Mutating a minibinder against a MaoC-like domain protein

The starting design was a 71-residue minibinder that sat with a strand, a helix and a loop against a MaoC-like domain-containing protein from Actinomycetes. All structures and binding outcomes here were computed, not measured.

Target sequence: MATNRVTAAEVRPGASWSRLLVQHLTRGQIVQYAGASGDFNPLHTDEPYAVGVAGYPSVFAHGMLTMALAGSALTDLFGADSLARFGGRFRAQVWPDDTLTAGLRVEECSEDGSSAVIALRVVNQLEIVVFEGSADVRVGRRSAV

Starting binder: GKVKLKFTAEVDEDGDVELEVRVLPADAPEDDPDAVYIVVDEDADVPDVLYDNADAINDLGVDAYSLRAAR

Predicted structure:
Amino acid sequence: MATNRVTAAEVRPGASWSRLLVQHLTRGQIVQYAGASGDFNPLHTDEPYAVGVAGYPSVFAHGMLTMALAGSALTDLFGADSLARFGGRFRAQVWPDDTLTAGLRVEECSEDGSSAVIALRVVNQLEIVVFEGSADVRVGRRSAV
Amino acid sequence: GKVKLKFTAEVDEDGDVELEVRVLPADAPEDDPDAVYIVVDEDADVPDVLYDNADAINDLGVDAYSLRAAR
């Protein structure tokens, strides 16, 4: 596997990573997610409804799209089969044109770095937290150093 | 091989939704009536499962966050 996966030797308290999740999220990406997920709630898909009935500035992304993007940052770093648990709280709406960045930090880890609790926050371009959570991960082979 | 994903959601005192997925053995009992269970290949990418299955997972009340934000 030719990847830049995190090794157990890199897993230590306070270790951190930052990953761009999406730059200038489009309405097309939101509609694509609606199709893929089957979630056609009009707050995400129907601009006249979101603006004229619900009173929002525009449609906005599903919370689950943000969680899926955050999950991809985890599995890009630790591997697809690394997750034992992933969870979090949806803290704010994600709007069209938002740029999202995930911050990940080792909160706890085993002595050999083979397992960890990873704290995760997703912020937008204004540093507003839109998703905040954590994951329990299993980490690949740790170097003896 | 297969694993079982268990999705649960809670709504906290402030009305915010918390969603969690746990990876269980494929033969784990489905003993939580408030959870959604999805069996997948053991190498399945959990973010892809979230991406593709949000409608089924929304029965946990995750979309309620979107509706509350309308306030």
């Amino acid at each position: 596997m030719a990847t830049n996966r995190v090794t157990a030797a890199e897993v230590r308290p306070g270790a951190s990573w930052s990953r761009l999740l999406v730059q200038h999220l489009t309405r097309g990406q939101i509609v694509q997610y609606a199709g893929a997920s089957g979630d056609f709630n009009p707050l995400h898909t129907d601009e006249p409804y979101a603006v004229g009935v619900a009173g929002y500035p525009s449609v906005f992304a599903h919370g689950m799209l943000t969680m899926a993007l955050a999950g991809s940052a985890l599995t890009d770093l630790f591997g697809a089969d690394s997750l034992a648990r992933f969870g979090g709280r949806f803290r704010a709406q994600v709007w069209p044109d938002d740029t999202l960045t995930a911050g990940l930090r080792v909160e706890e880890c085993s002595e050999d770095g083979s397992s960890a609790v990873i704290a995760l926050r997703v912020v937008n371009q204004l540093e507003i937290v839109v998703f905040e959570g954590s994951a329990d991960v299993r980490v690949g082979r740790r170097s003896a150093v | 091989g297969k694993v079982k994903l268990k999705f649960t959601a809670e709504v906290d005192e402030d009305g915010d939704v918390e969603l969690e997925v746990r990876v269980l053995p494929a033969d784990a009992p489905e003993d939580d009536p408030d959870a959604v269970y999805i069996v997948v290949d053991e190498d399945a990418d959990v973010p892809d499962v979230l991406y593709d299955n949000a409608d089924a997972i929304n029965d946990l009340g995750v979309d309620a966050y979107s509706l509350r934000a309308a306030r």

The binder's second strand paired with the target's Ala84 to Phe90 strand through backbone hydrogen bonds. Its helix laid Pro47, Leu50 and Tyr51 across the target helix running from Met64 to Thr75, and its C-terminal loop reached target His44, Tyr56 and Phe90. Mutations below are all in the binder, and target residues are marked as such.

With Asp52Val+Asn58Arg applied, predicted binding was maintained. Arg58 replaced a hydrogen bond to target Asp39 with a salt bridge, but Ala54 and Val62 slipped off target Met64, perhaps offsetting it. Position 52 remained peripheral. The starting design stayed the current lead.

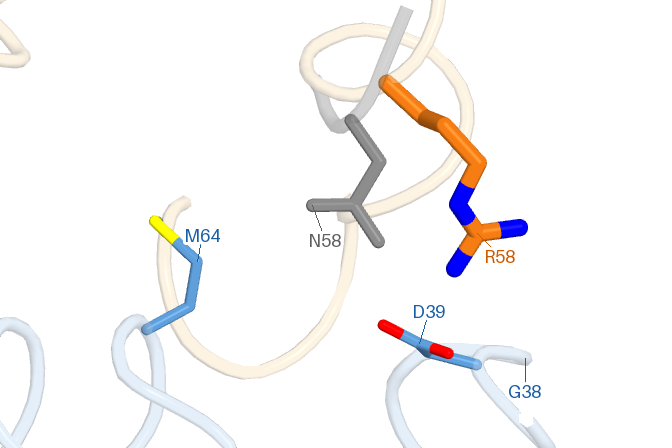
Asn58Arg near target Asp39 and Met64, with the old side chain gray, the new one orange and target residues blue. Each close-up shows one of several predicted models, with close polar atoms joined by dashes; only those that persist from model to model count as bonds in the text.

Asp52Arg+Ser66Gly was expected to leave binding as it was, and was not kept. Arg52 only grazed target Ala36 and Ser37, as the aspartate had. Gly66 gave up the serine's packing against target Phe60, which suggested that contact was dispensable.

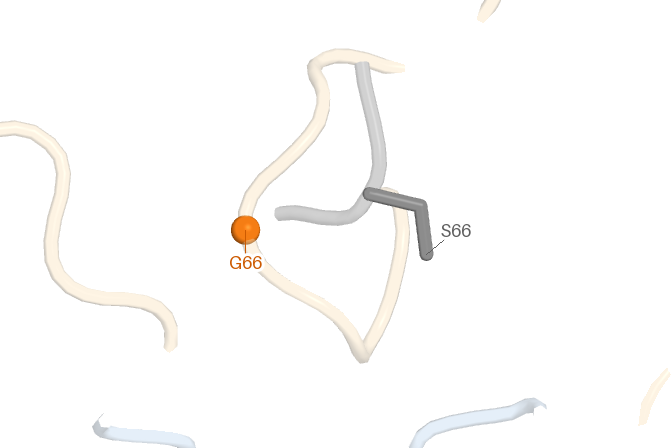
Ser66Gly, with the old binder laid onto the new pose and no target residue near enough to draw.

What Asp52Thr+Ala70Thr did, in the prediction, was leave binding about level, so the current lead stood. Thr52 stayed at the margin, and Thr70 lost the alanine's packing and backbone hydrogen bond with target Tyr56, apparently at little cost.

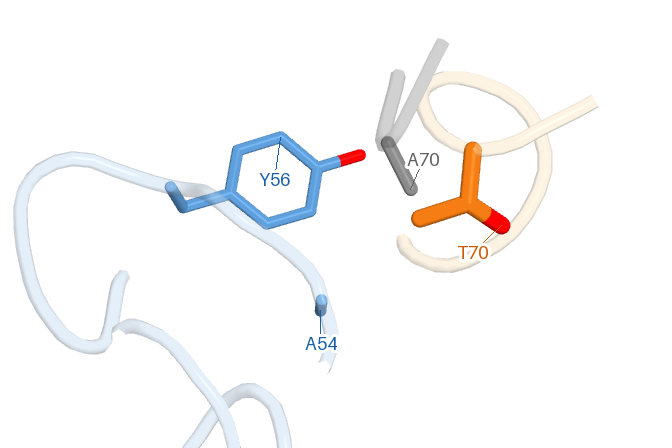
Ala70Thr beside target Ala54 and Tyr56.

In modelled binding, Pro47Ala+Leu67Phe was neither a gain nor a loss, and was set aside. Ala47 still lay against target Gly71 and Ser72 but no longer reached target Thr75. Phe67 settled onto target Asn41 and Leu43, which leucine had only brushed, so the changes may have cancelled.

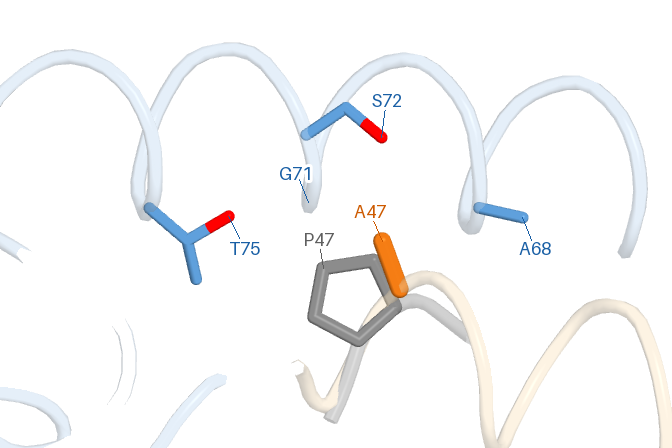
Pro47Ala against target Gly71, Ser72 and Thr75.

With Asp52Arg+Tyr65Asp applied, predicted binding was enhanced, and this design became the current lead. Tyr65 had lain along target Phe90 to Gln93. Asp65 instead nestled against target His44 and His62 and hydrogen-bonded to the backbone of target Gly63. That glycine begins a helix, where free backbone amides often welcome a carboxylate. Arg52 still made little contact, so Asp65 seemed the likelier contributor, although it was not tested alone.

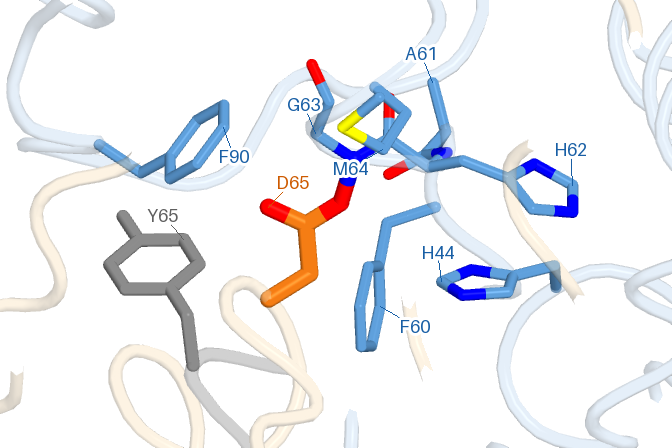
Tyr65Asp among target His44, His62, Gly63 and Phe90.

Val23Pro+Arg68Ser was expected to weaken binding relative to this new lead. Proline has no amide hydrogen, and position 23 lost its backbone hydrogen bond to target Ala84. Ser68 also gave up the arginine's hydrogen bonds to the backbone of target Phe90 and Arg91. Either loss could have mattered.

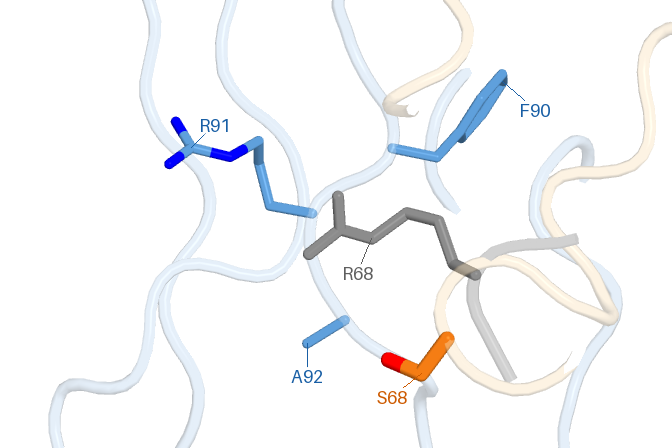
Arg68Ser near target Phe90, Arg91 and Ala92.

What Val21Pro+Asn58Tyr did was sharply reduce predicted binding. The complex could not be modelled reliably, so the new contacts were unknown. Val21 had paired with target Phe86 in mid-strand, where proline would plausibly break the sheet, while tyrosine may have fitted poorly where Asn58 had hydrogen-bonded to target Asp39.

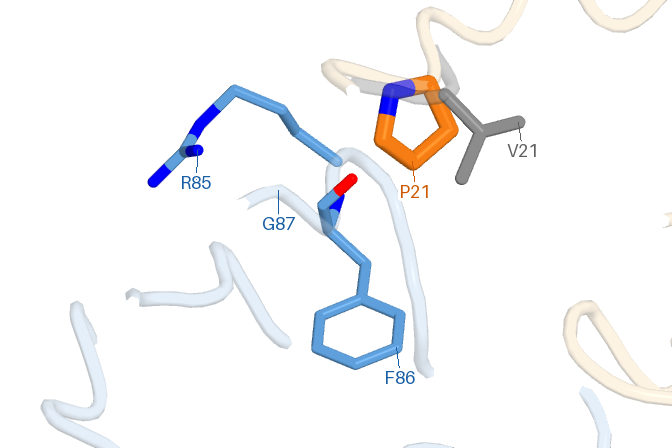
Val21Pro, laid onto the earlier design's pose, beside target Arg85, Phe86 and Gly87.

In computed binding, Ala64Ile+Leu67Pro was an improvement, and both mutations joined the current lead. Ile64 kept the alanine's contact with target Phe90 and added target Met64, a hydrophobic pair well suited to a branched side chain. Pro67 rested on target Tyr56, whereas leucine had lacked a steady partner, and it may also have stiffened the loop. Elsewhere, Asp16 gained a salt bridge to target Arg91. The two mutations' shares could not be separated.

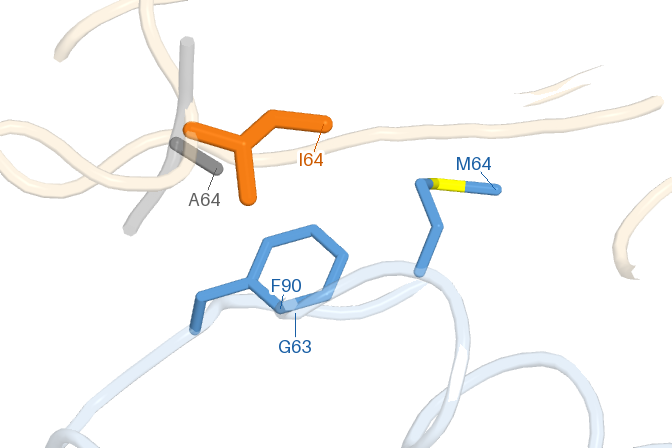
Ala64Ile beside target Gly63, Met64 and Phe90.

With Asp55Pro+Asp65Arg applied, modelled binding was reduced. Arg65 lay against target Asn41 and His44, without the aspartate's hydrogen bonds to target His44 and Gly63. Pro55 removed a negative charge near target Asp39 but may have distorted the binder helix, since Tyr51 and Ala54 both lost contacts.

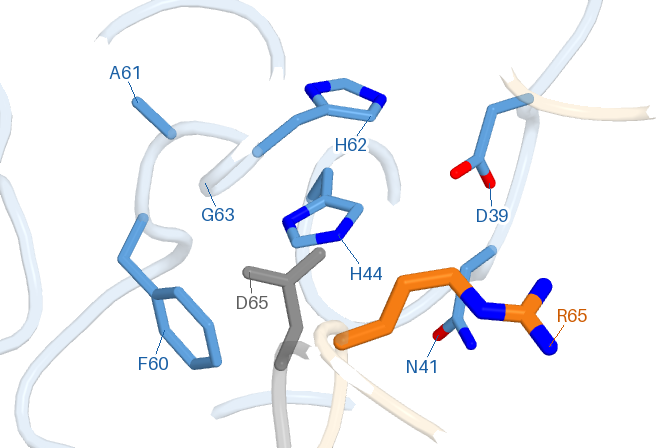
Asp65Arg among target Asn41, His44, His62 and Gly63.

Asp55His+Asp65Met was expected to weaken binding. His55 kept contact with target Gly38 but left target Asp39, and Met65 found no stable partner. Relieving the repulsion from target Asp39 apparently did not repay the lost hydrogen bonds of Asp65.

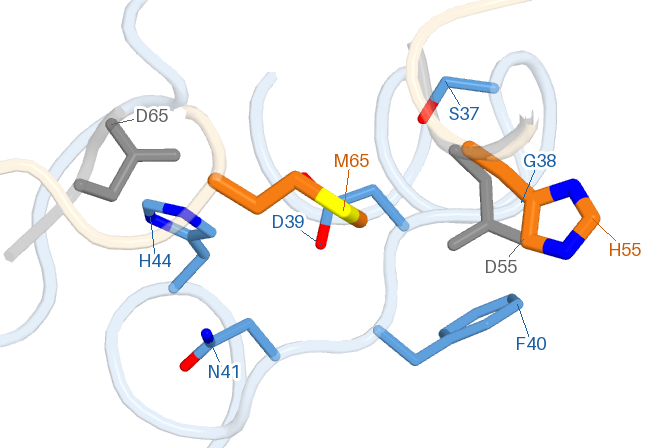
Asp55His+Asp65Met near target Gly38, Asp39 and His44, with the old binder laid onto the new pose.

What Leu19Phe+Ala70Gly did was lower predicted binding. Phe19 met target Met64, Met67 and Phe90 just as leucine had, but neighboring Val17 lost its backbone pairing and packing with target Phe90. The larger ring may have pried up that end of the strand. Position 70 was free of the target before and after.

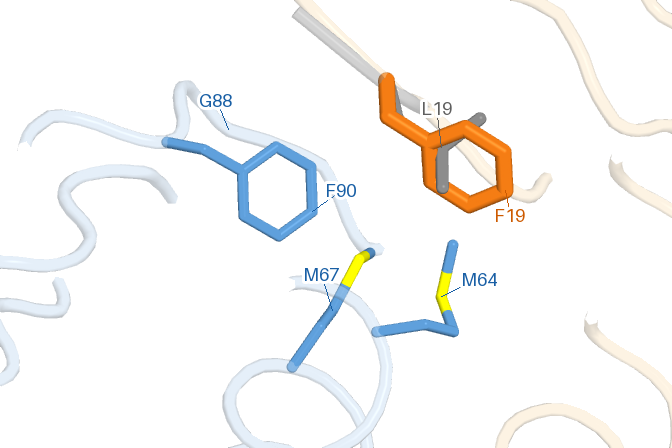
Leu19Phe against target Met64, Met67 and Phe90.

In modelled binding, Val23Phe+Ala69Ser was a step backward from the current lead. Phe23 preserved the pairing with target Ala84 and added contact with target Leu83, while position 69 remained unengaged. The contacts did not explain the decline.

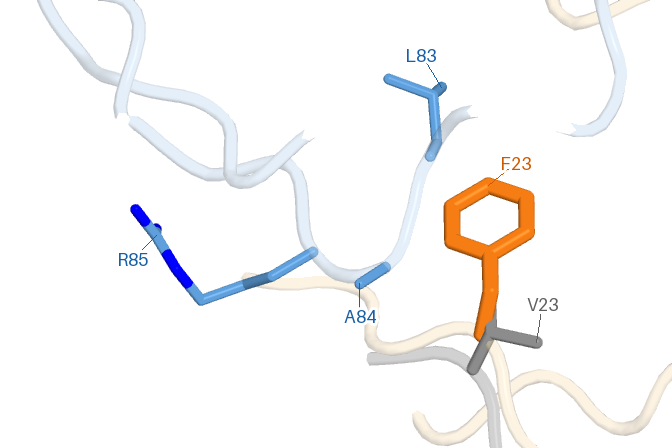
Val23Phe beside target Leu83, Ala84 and Arg85.

With Arg22Glu+Asp65Tyr applied, predicted binding was greatly reduced. Glu22 offered an opposite charge to target Arg85, yet formed no salt bridge and lost the arginine's packing there. Tyr65 leaned on target Asp39 and His44 without the aspartate's hydrogen bonds, and did not recover its original contacts either. Both mutations may have contributed.

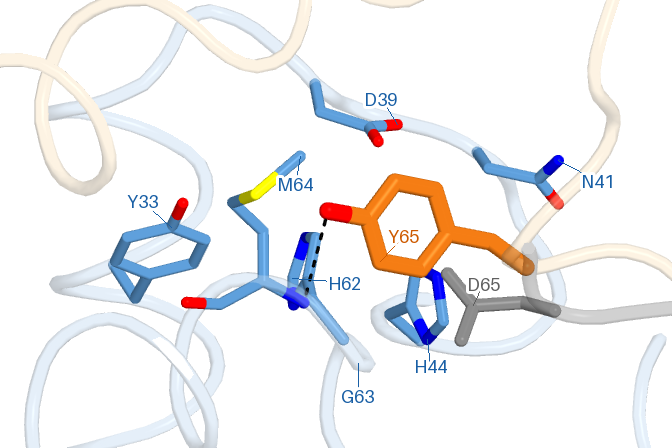
Asp65Tyr among target Asp39, His44, His62 and Gly63.

Asp65Leu+Ser66Ala was expected to weaken binding severely. Leucine resembles aspartate in shape, but its side chain cannot hydrogen-bond, and it merely skimmed target Asn41. Ala66 lost only glancing contacts with target Tyr56 and Gln93, which again pointed toward the carboxylate at 65. The salt bridge from Asp16 to target Arg91 also disappeared.

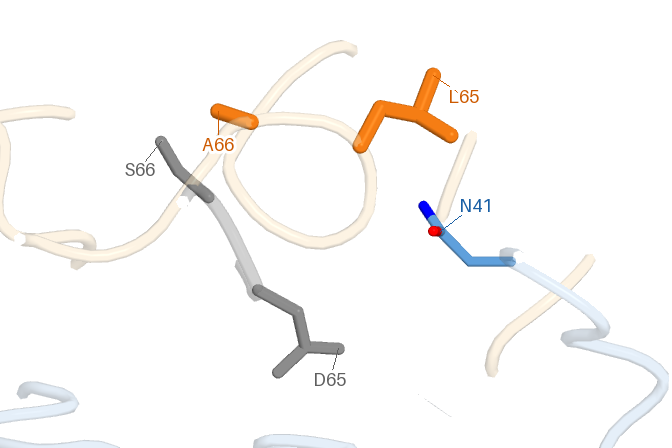
Asp65Leu+Ser66Ala near target Asn41, with the old binder laid onto the new pose.

What Asp16Phe+Ile64Ala did was reduce computed binding. Phe16 lay against target Arg89 and Arg91 but could not keep the salt bridge to the latter. Ala64 still touched target Phe90 and fell short of target Met64. The decline could have come from the lost charge pair, the smaller hydrophobic side chain at 64, or both.

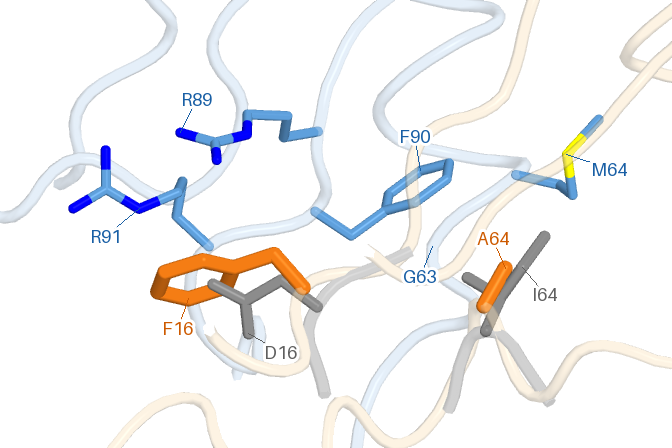
Asp16Phe+Ile64Ala beside target Met64, Arg89, Phe90 and Arg91.

In predicted binding, Ile64Val+Arg71His was neither a gain nor a loss, and the current lead stayed. Val64 held target Phe90 and traded target Met64 for target Gly63, suggesting that a branched hydrophobic residue sufficed even without reaching the methionine. Neither residue at 71 engaged the target.

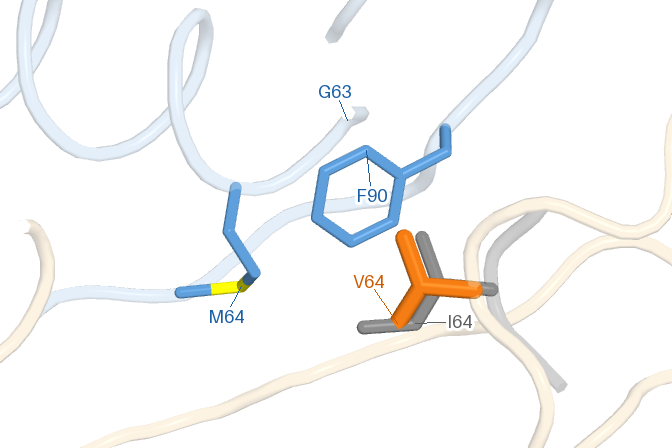
Ile64Val beside target Gly63, Met64 and Phe90.

With Asp12Ser+Leu50Tyr applied, modelled binding fell steeply. Leu50 had sat in a hydrophobic pocket formed by target Met64, Met67, Ala68 and Phe86. Tyr50, probably too large and polar for it, contacted target Leu83 instead, and Val17, Val21 and Pro47 each lost packing. Ser12 also gave up a salt bridge to target Arg89, so the tyrosine could not take all the blame.

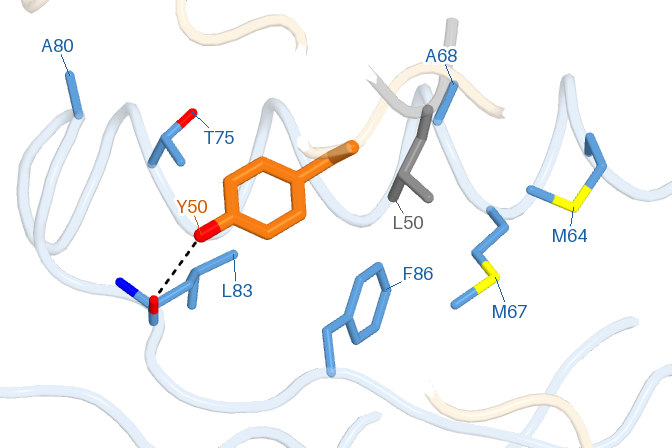
Leu50Tyr among target Met64, Met67, Leu83 and Phe86.

The best design overall therefore carried Asp52Arg+Ala64Ile+Tyr65Asp+Leu67Pro. It was predicted to bind far better than the start, with a confidently modelled interface.

Final binder: GKVKLKFTAEVDEDGDVELEVRVLPADAPEDDPDAVYIVVDEDADVPDVLYRNADAINDLGVDIDSPRAAR

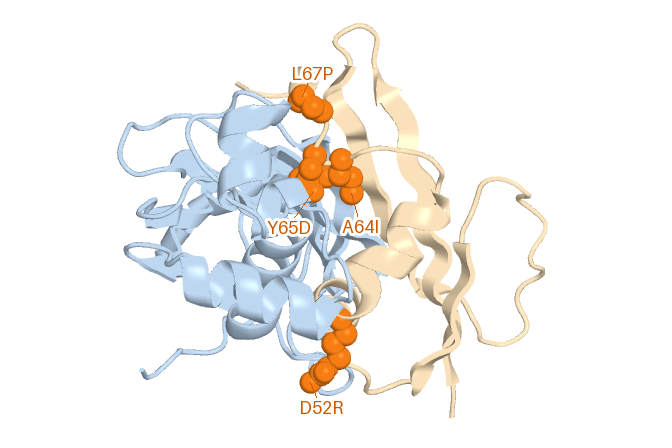
The final complex, with the target pale blue, the binder pale orange and side chains that differ from the start as orange spheres.

For this target, the predictions favored a binder strand paired through Val17, Leu19, Val21 and Val23, with acidic residues at 12, 16, 18 and 20 facing target Arg85, Arg89 and Arg91, and a helix seating Leu50 in the hydrophobic pocket. In the loop they favored aspartate at 65, hydrogen-bonded to target His44 and Gly63, along with isoleucine or valine at 64 against target Phe90 and proline at 67 against target Tyr56. Position 52 tolerated varied side chains. With the caveat that mutations always came in pairs, the predictions argued against proline in the pairing strand or at 55, aromatic residues at 16, 19, 23 or 50, and replacing Asp65 with a basic, hydrophobic or aromatic side chain.